The target was a retroviral-like aspartic protease family protein from Chloroflexota.

Target sequence: MTIFRFGPASGGEPSPIVSIDLTDEISHSTLSNLTALVDTGADGTLIPLNILQEAGFRPSRQRRRFYTAREDQSPEIVIGYSVLLRIGHFELHDVDIYASRSISEIILGRDVLNRLTFTYDGPQSILEILDAG

Starting antibody Fv, with the heavy (HC) and light (LC) variable domains each numbered sequentially: VH: DVQLQESGPSLVKPSQTLSLTCSVTGDSITDDDWSWIRKFPGNRLEYMGYVDFNGKANYNPSLKSRISITRDTSKNQYYLDLNSVTTEDTATYYCANRRLDYWGQGTLVTVSA VL: DIVLTQSPATLSVTPGNSVSLSCRASQSVKSYLHWYQQKSHESPRLLIKFASSRVSGIPSRFSGSGSGTDFTLSINSVETEDFGMYFCQQSLSNNFTFGGGTKLEIK

Backbone model:
């Protein structure tokens, strides 16, 4: 059973943040104890680009367009990285995480969230991961 | 999309150096790590090693004294040099990315006197 | 070196029937086990990565399972284009190793 308390996130109200580890599926380089925002409104999982490059992670061939909230900007082409994602004691292989120059925090999107069973308890300000699969 | 093509001699004499080139199109070789693999008669596959995105190589220990994998980023090519070959080095040689999800078509190299 | 042992060496099957191919590792490779198909005069084609993740474009009749040391590739309702060699490969160590292969042939 894995429970995460809400915490501060960029720009506002206490938010469902979780602690994750990322391991590059090729080099086995690992980043531990990263803070990520759970965001059911996001299609893909995003990370600041410099974090992965400085850690020696290897880009994959996956590419996506990332659209910011600013309608007058062109979309960013973000580069995928194939990672093992650990959240609590759950491990998810073959996760494509996309590196962006336009963000300062890790966003867990539906590509990851659709592989989890979790509860969002707003009154208690917690998120609990029940199963992974 | 990404394509890899092996080139080099099909026949090499014992004690010589086997030299192969992999030409990569559809991607920059600085954006991945790149491997050489060979398949012996009898269908045994052997991973030979790779050159990483910084140009640093990692080799199969059984080949360490004889193998060199290098690259030329300006030509978007990487290379295999295998020294002091014997008839036991006869194989089909493949280039591939490190994840092994893109492969060249392979080139048969026969080592024979 | 991590040794991968595939069995059986040859598997004869009538199209439409289902088969399972085995790969056993000499030590745990966790989920870092991948499956390839190689037909005559072709390059290997990646089918399954990380034990159970089917590569985009691979038919759903292919599936993989297992972790640690024991892994299985299953082909449900074999089709004529499925005949050929199948290899497992581990990526736990940087010195990748392959299994000896299973030949899938028409009965």
């Amino acid at each position: 059973m894995t429970i995460f308390r809400f915490g501060p996130a960029s720009g506002g109200e206490p938010s469902p943040i979780v602690s994750i580890d990322l391991t590059d599926e090729i080099s086995h380089s690992t980043l531990s104890n990263l803070t990520a925002l759970v965001d059911t409104g996001a299609d893909g999982t995003l990370i600041p680009l410099n974090i992965l490059q400085e850690a020696g992670f290897r880009p994959s061939r996956q590419r996506r367009r990332f659209y910011t909230a600013r309608e007058d900007q062109s979309p960013e082409i973000v580069i995928g990285y194939s990672v093992l994602l650990r959240i609590g004691h759950f491990e998810l292989h073959d996760v494509d995480i996309y590196a962006s120059r336009s963000i300062s925090e890790i966003i867990l999107g539906r590509d990851v969230l659709n592989r989890l069973t979790f509860t969002y308890d707003g009154p208690q300000s917690i998120l609990e991961i029940l199963d992974a699969g | 999309d990404v394509q890899l093509q092996e080139s080099g001699p099909s026949l090499v004499k014992p004690s010589q150096t086997l030299s192969l080139t992999c030409s990569v199109t559809g991607d920059s070789i600085t954006d991945d790590d790149w491997s050489w693999i060979r398949k012996f008669p009898g269908n045994r596959l052997e991973y030979m090693g790779y050159v990483d995105f910084n140009g640093k190589a990692n080799y199969n220990p059984s080949l360490k004294s004889r193998i060199s994998i290098t690259r030329d980023t300006s030509k978007n090519q990487y290379y295999l040099d295998l020294n002091s070959v014997t008839t036991e080095d006869t194989a089909t040689y493949y280039c591939a990315n490190r994840r092994l999800d893109y492969w060249g078509q392979g080139t048969l190299v026969t080592v024979s006197a | 070196d991590i040794v991968l042992t595939q069995s059986p060496a040859t598997l004869s099957v009538t199209p439409g029937n289902s088969v399972s191919l085995s790969c056993r590792a000499s030590q745990s490779v966790k989920s870092y086990l991948h499956w390839y198909q190689q037909k005559s005069h072709e390059s290997p084609r990646l089918l399954i990565k990380f034990a159970s993740s089917r590569v985009s474009g691979i038919p759903s009749r292919f599936s993989g399972s297992g972790s640690g040391t024991d892994f299985t590739l299953s082909i449900n309702s074999v089709e004529t284009e499925d005949f050929g060699m199948y290899f497992c490969q581990q990526s736990l160590s940087n010195n990748f190793t392959f299994g000896g292969g299973t030949k899938l042939e028409i009965k």

All structures and effects on binding described here were computed by structure prediction, and none was measured.

## Variant 1: LC position 50

The first substitution was LC Phe50Val in CDR-L2, where the phenylalanine ring lay against the target's loop residues Glu25, His93 and Asp94. Predicted binding weakened sharply relative to the starting design.

The variant could not be placed on the target with confidence. A short, branched valine probably could not span the surface that the flat ring had covered. Phe50 was kept.

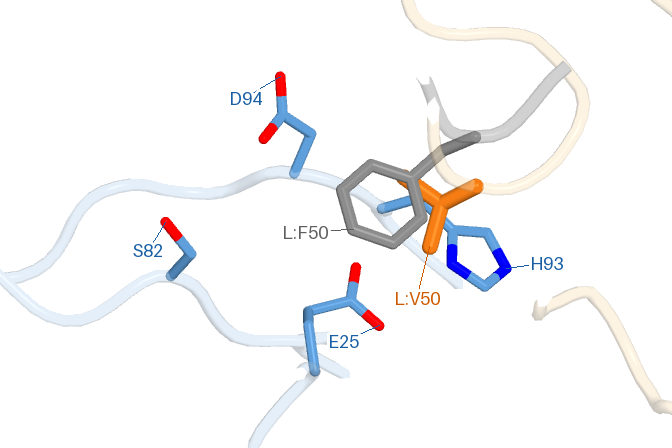
LC Phe50Val near target Glu25, His93 and Asp94, with the old side chain gray, the new one orange and target residues blue. Here and below, any dashes link polar atoms that lie close in one sampled model; the text counts only contacts that most of the models share.

## Variant 2: HC position 53

HC Phe53Asp replaced a CDR-H2 ring that rested on the target's Arg58. The binder's modelled hold on the target became tighter.

The aspartate still packed against Arg58 and added a salt bridge to it. A carboxylate complements the positive guanidinium group directly, which likely explained the gain. This variant became the best design so far.

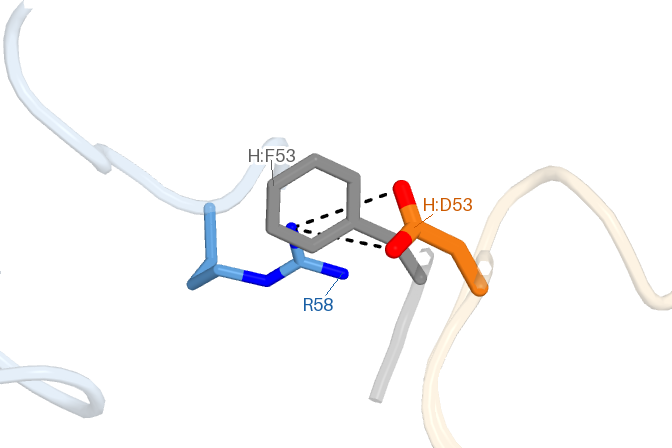
HC Phe53Asp beside target Arg58.

## Variant 3: HC position 33

HC Asp33Gly removed a CDR-H1 side chain that also formed a salt bridge with target Arg58. Following this substitution, the complex was predicted to be much less stable than with the best design so far.

Glycine made no lasting contact, and the effects spread. HC Asp32 lost its salt bridge to target Arg61, HC Arg99 lost its hydrogen bond to the Arg58 backbone, and HC Arg98 no longer sat near the like-charged Arg58. Asp33 seemed to hold this part of the interface in register, although glycine's flexibility may also have loosened the loop. The aspartate stayed.

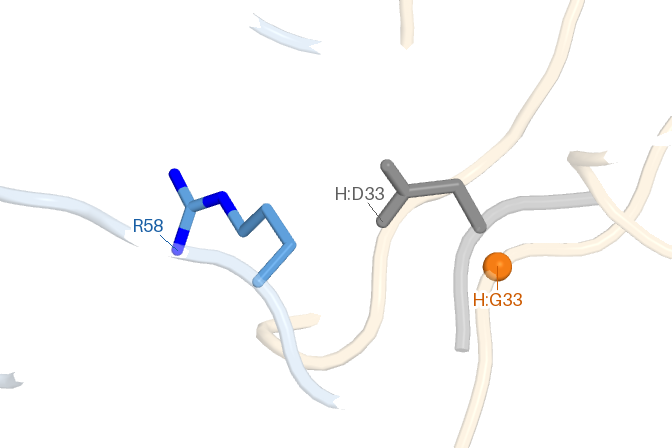
HC Asp33Gly beside target Arg58.

## Variant 4: HC 31 and 99, LC 94

This variant combined HC Asp31Gln, HC Arg99Thr and LC Asn94Phe. Asp31 and Asn94 only grazed the target, at Pro59 and Ile26 respectively. Arg99, in CDR-H3, packed against target Ile26 and Ser60 and hydrogen-bonded to the Arg58 backbone. Introducing the three gave a steep decline in predicted binding.

No reliable binding mode emerged, and the set was dropped. Threonine lacks arginine's reach, which made position 99 the natural suspect, but the substitutions could not be judged separately.

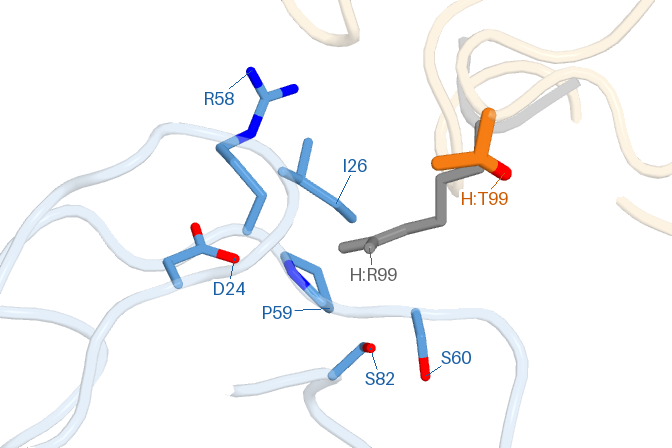
HC Arg99Thr, with target Ile26, Arg58, Pro59 and Ser60.

## Variant 5: HC 33 and 99, LC 53

HC Asp33His and HC Arg99Val changed two partners of target Arg58, one bound to its side chain and one to its backbone. LC Ser53Thr altered a CDR-L2 residue that touched and hydrogen-bonded to target Asp94. Computed binding was far weaker than for the best design so far.

The placement on the target was again uncertain. Histidine offers no negative charge and valine no side-chain hydrogen bonds, so either HC substitution might have sufficed, while the threonine's role was unknown. None was retained.

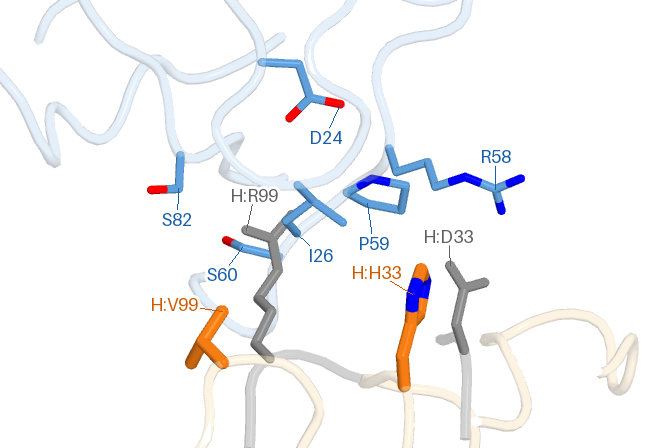
HC Arg99Val and Asp33His, with target Ile26, Arg58, Pro59 and Ser60.

## Variant 6: LC position 32

LC Tyr32Ser shortened a CDR-L1 residue that hydrogen-bonded to target Glu25 and packed against Glu25, His28 and His93. The predicted hold on the target became much looser.

The model found no convincing arrangement of the complex. Serine has a hydroxyl, but presumably could neither carry it out to Glu25 nor replace the ring's packing against the histidines. Tyr32 remained.

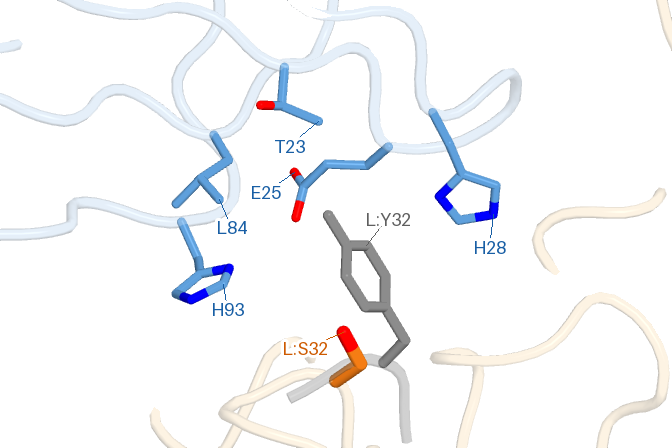
LC Tyr32Ser, with target Glu25, His28 and His93.

## Variant 7: HC 53, LC 50 and 92

Here HC Asp53Asn joined LC Phe50His and LC Leu92Met. Asp53 was salt-bridged to target Arg58, Phe50 covered Glu25, His93 and Asp94, and the backbone of Leu92 in CDR-L3 hydrogen-bonded to His28. After these substitutions, the modelled complex was about equally stable.

Asn53 exchanged the salt bridge for a hydrogen bond to Arg58. His50 preserved the ring's packing and added a hydrogen bond to Asp94, while Met92 kept the backbone interaction. Small gains and losses may have cancelled. Set beside the earlier valine, histidine suggested that a flat ring was what LC position 50 needed. The best design so far was unchanged.

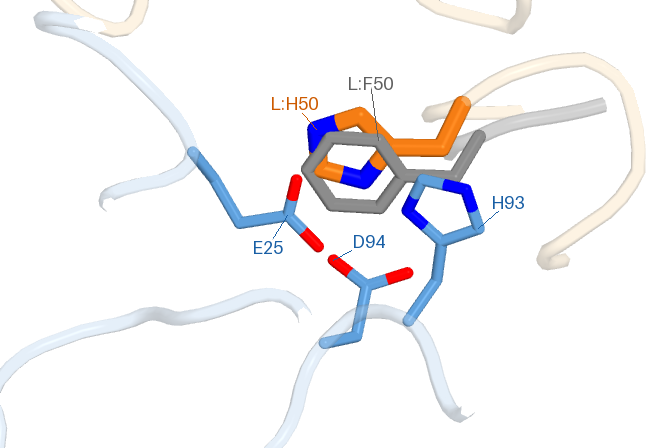
LC Phe50His, with target Glu25, His93 and Asp94.

## Variant 8: HC 33 and 97, LC 91

The substitutions were HC Asp33Phe, HC Asn97His and LC Ser91Arg. Asp33 paired with target Arg58, Asn97 brushed Arg61, and the Ser91 backbone hydrogen-bonded to His28. Together they brought a large drop in expected binding.

No dependable complex was obtained, and all three were discarded. Losing the Asp33 charge fitted the earlier glycine result, though the larger residues at HC 97 and LC 91 could also have crowded the interface.

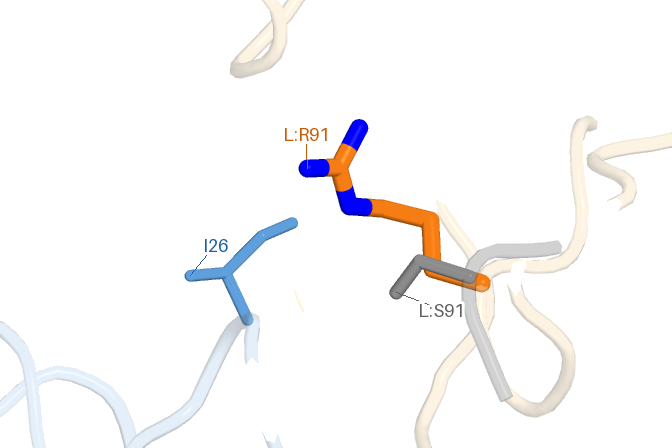
LC Ser91Arg near target Ile26, with the variant superposed on the earlier design's pose.

## Variant 9: HC 31 and 52, LC 31

HC Asp31Asn and HC Asp52Thr came with LC Ser31Arg. Asp31 skimmed target Pro59, Asp52 had no consistent contact, and Ser31 in CDR-L1 packed against His93. Predicted binding improved relative to the best design so far.

HC Asn31 lightly touched target Arg61 and Arg63, HC Thr52 just reached Arg58, and LC Arg31 still lay against His93. HC Arg99 also regained a hydrogen bond to the Pro59 backbone that it had made in the starting design. These modest shifts did not clearly explain the gain, and no one substitution could be credited. All three were carried forward.

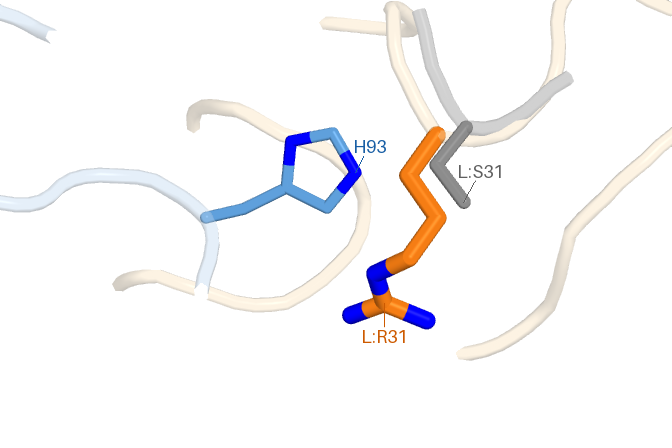
LC Ser31Arg beside target His93.

## Variant 10: HC 97 and 99, LC 94

This variant carried HC Asn97Glu, HC Arg99Lys and LC Asn94Phe. The asparagines made only glancing contacts, with target Arg61 and Ile26 respectively. Arg99 packed on Ile26 and Ser60 and bonded to the backbones of Arg58 and Pro59. The computed grip on the target was far looser.

The binder had no well-defined position, and the substitutions were set aside. Lysine keeps the charge but lacks the branched guanidinium that can bridge neighbouring carbonyls. That was a plausible cause, although Glu97 or Phe94, the latter also present in variant 4, could have contributed.

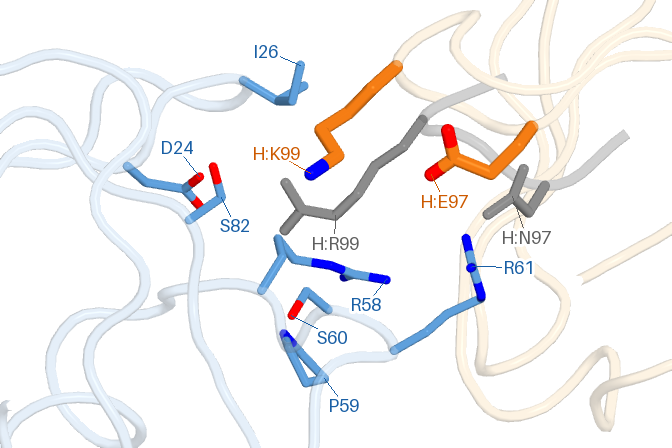
HC Arg99Lys and Asn97Glu, with target Ile26, Arg58, Pro59, Ser60 and Arg61.

## Variant 11: LC position 49

LC Lys49Asp reversed the charge of a framework residue that packed against target Asp94 and formed a salt bridge with it. The resulting complex was predicted to be far less stable.

No trustworthy docking remained. The substitution most likely turned an attraction into repulsion between carboxylates, so Lys49 was kept.

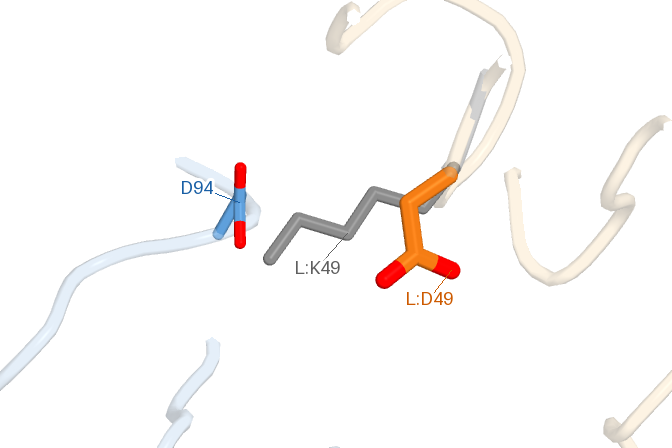
LC Lys49Asp near target Asp94, with the variant overlaid on the earlier design's pose.

## Variant 12: LC position 32

LC Tyr32Ala removed both the hydroxyl that bonded to target Glu25 and the ring that lay against Glu25, His28 and His93. Introducing it produced a marked decline in modelled binding.

Alanine made no persistent contact, and the LC Ser91 backbone lost its hydrogen bond to His28. A new salt bridge between HC Asp27 and target Arg63 did not compensate. The tyrosine, which was retained, apparently also steadied the neighbouring CDR-L3 contact.

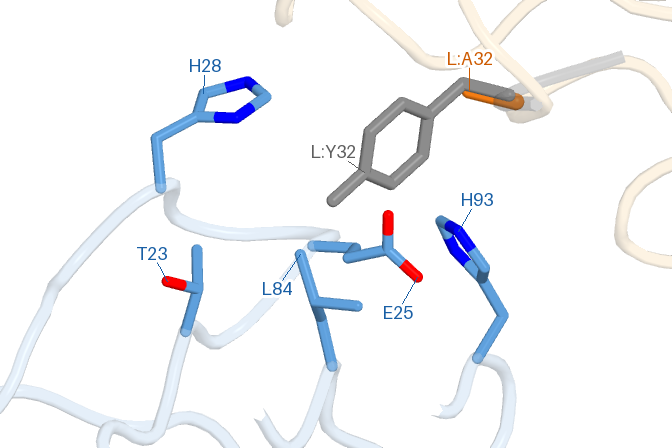
LC Tyr32Ala, with target Glu25, His28 and His93.

## Variant 13: HC 32 and 102, LC 32

HC Asp32Glu and HC Tyr102Phe changed residues that packed against target Arg61, with Asp32 also forming a salt bridge. LC Tyr32Leu replaced the tyrosine spanning Glu25, His28 and His93. Predicted binding weakened greatly relative to the best design so far.

Glu32 and Phe102 both still lay against Arg61, but the longer acid made no salt bridge. LC Leu32 merely brushed His28. Hydrophobic bulk seemed a poor stand-in for tyrosine, though the HC substitutions may have shared the cost. None was adopted.

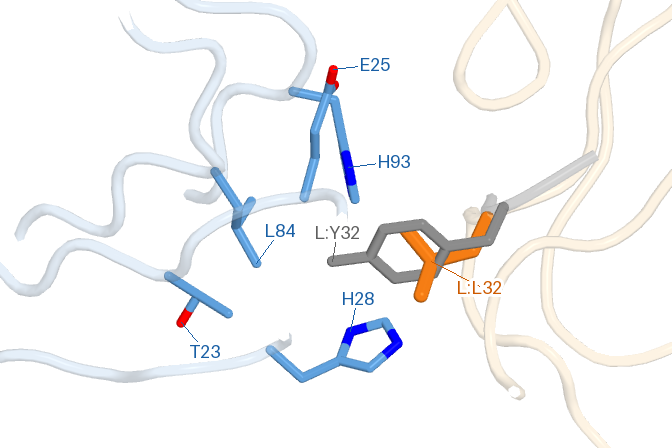
LC Tyr32Leu, with target Glu25, His28 and His93.

## Variant 14: HC 32 and 53, LC 32

HC Asp32Tyr and HC Asp53Phe replaced acids paired with target Arg61 and Arg58 respectively. LC Tyr32Val replaced the ring at Glu25, His28 and His93. The expected hold on the target was much looser.

The complex could not be modelled with confidence. Phenylalanine had already been less favorable at HC 53, and every other replacement of LC Tyr32 had accompanied a large loss, so several costs probably added up. These substitutions were not kept.

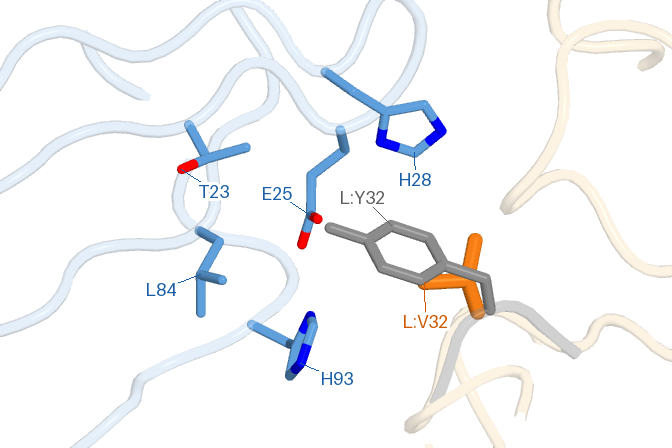
LC Tyr32Val near target Glu25, His28 and His93, with the variant placed on the earlier design's pose.

## The final design and the target's preferences

The best design overall was variant 9, carrying HC Asp31Asn, Asp52Thr and Phe53Asp with LC Ser31Arg. It was predicted to bind far better than the starting design, with a confidently modelled interface.

Final sequence: VH: DVQLQESGPSLVKPSQTLSLTCSVTGDSITNDDWSWIRKFPGNRLEYMGYVTDNGKANYNPSLKSRISITRDTSKNQYYLDLNSVTTEDTATYYCANRRLDYWGQGTLVTVSA VL: DIVLTQSPATLSVTPGNSVSLSCRASQSVKRYLHWYQQKSHESPRLLIKFASSRVSGIPSRFSGSGSGTDFTLSINSVETEDFGMYFCQQSLSNNFTFGGGTKLEIK

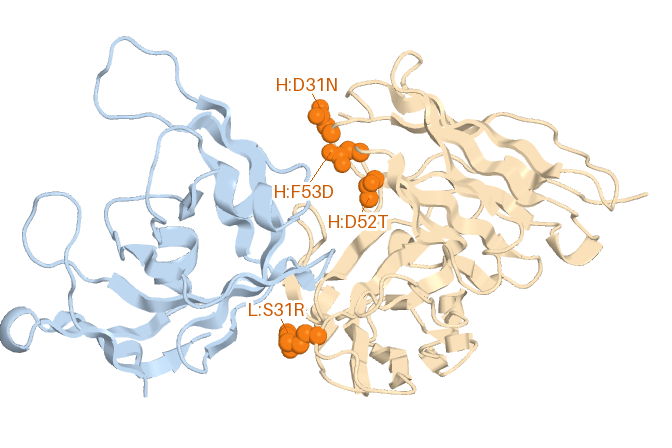
The whole final complex, with the target pale blue, the binder pale orange and side chains that differ from the start as orange spheres.

On the HC side, the predictions favored acids facing the target's arginines: Asp33 and Asp53 at Arg58, and Asp27 and Asp32 at Arg61, where Val2 and Tyr102 added packing. They also appeared to favor HC Arg99 against target Ile26 and the Arg58–Pro59 backbone, although it was never changed alone.

On the LC side, they favored Tyr32 across target Glu25, His28 and His93, a flat ring at position 50, and a positive Lys49 opposite Asp94. LC positions 91 and 92 bound His28 through their backbones, and 92 accepted methionine in combination with other substitutions.

The clearest things to avoid were small or aliphatic replacements for those LC rings, removal of HC Asp33, and an acid facing target Asp94. The predicted gains came from complementing Arg58 and adjusting peripheral residues while leaving these anchors intact.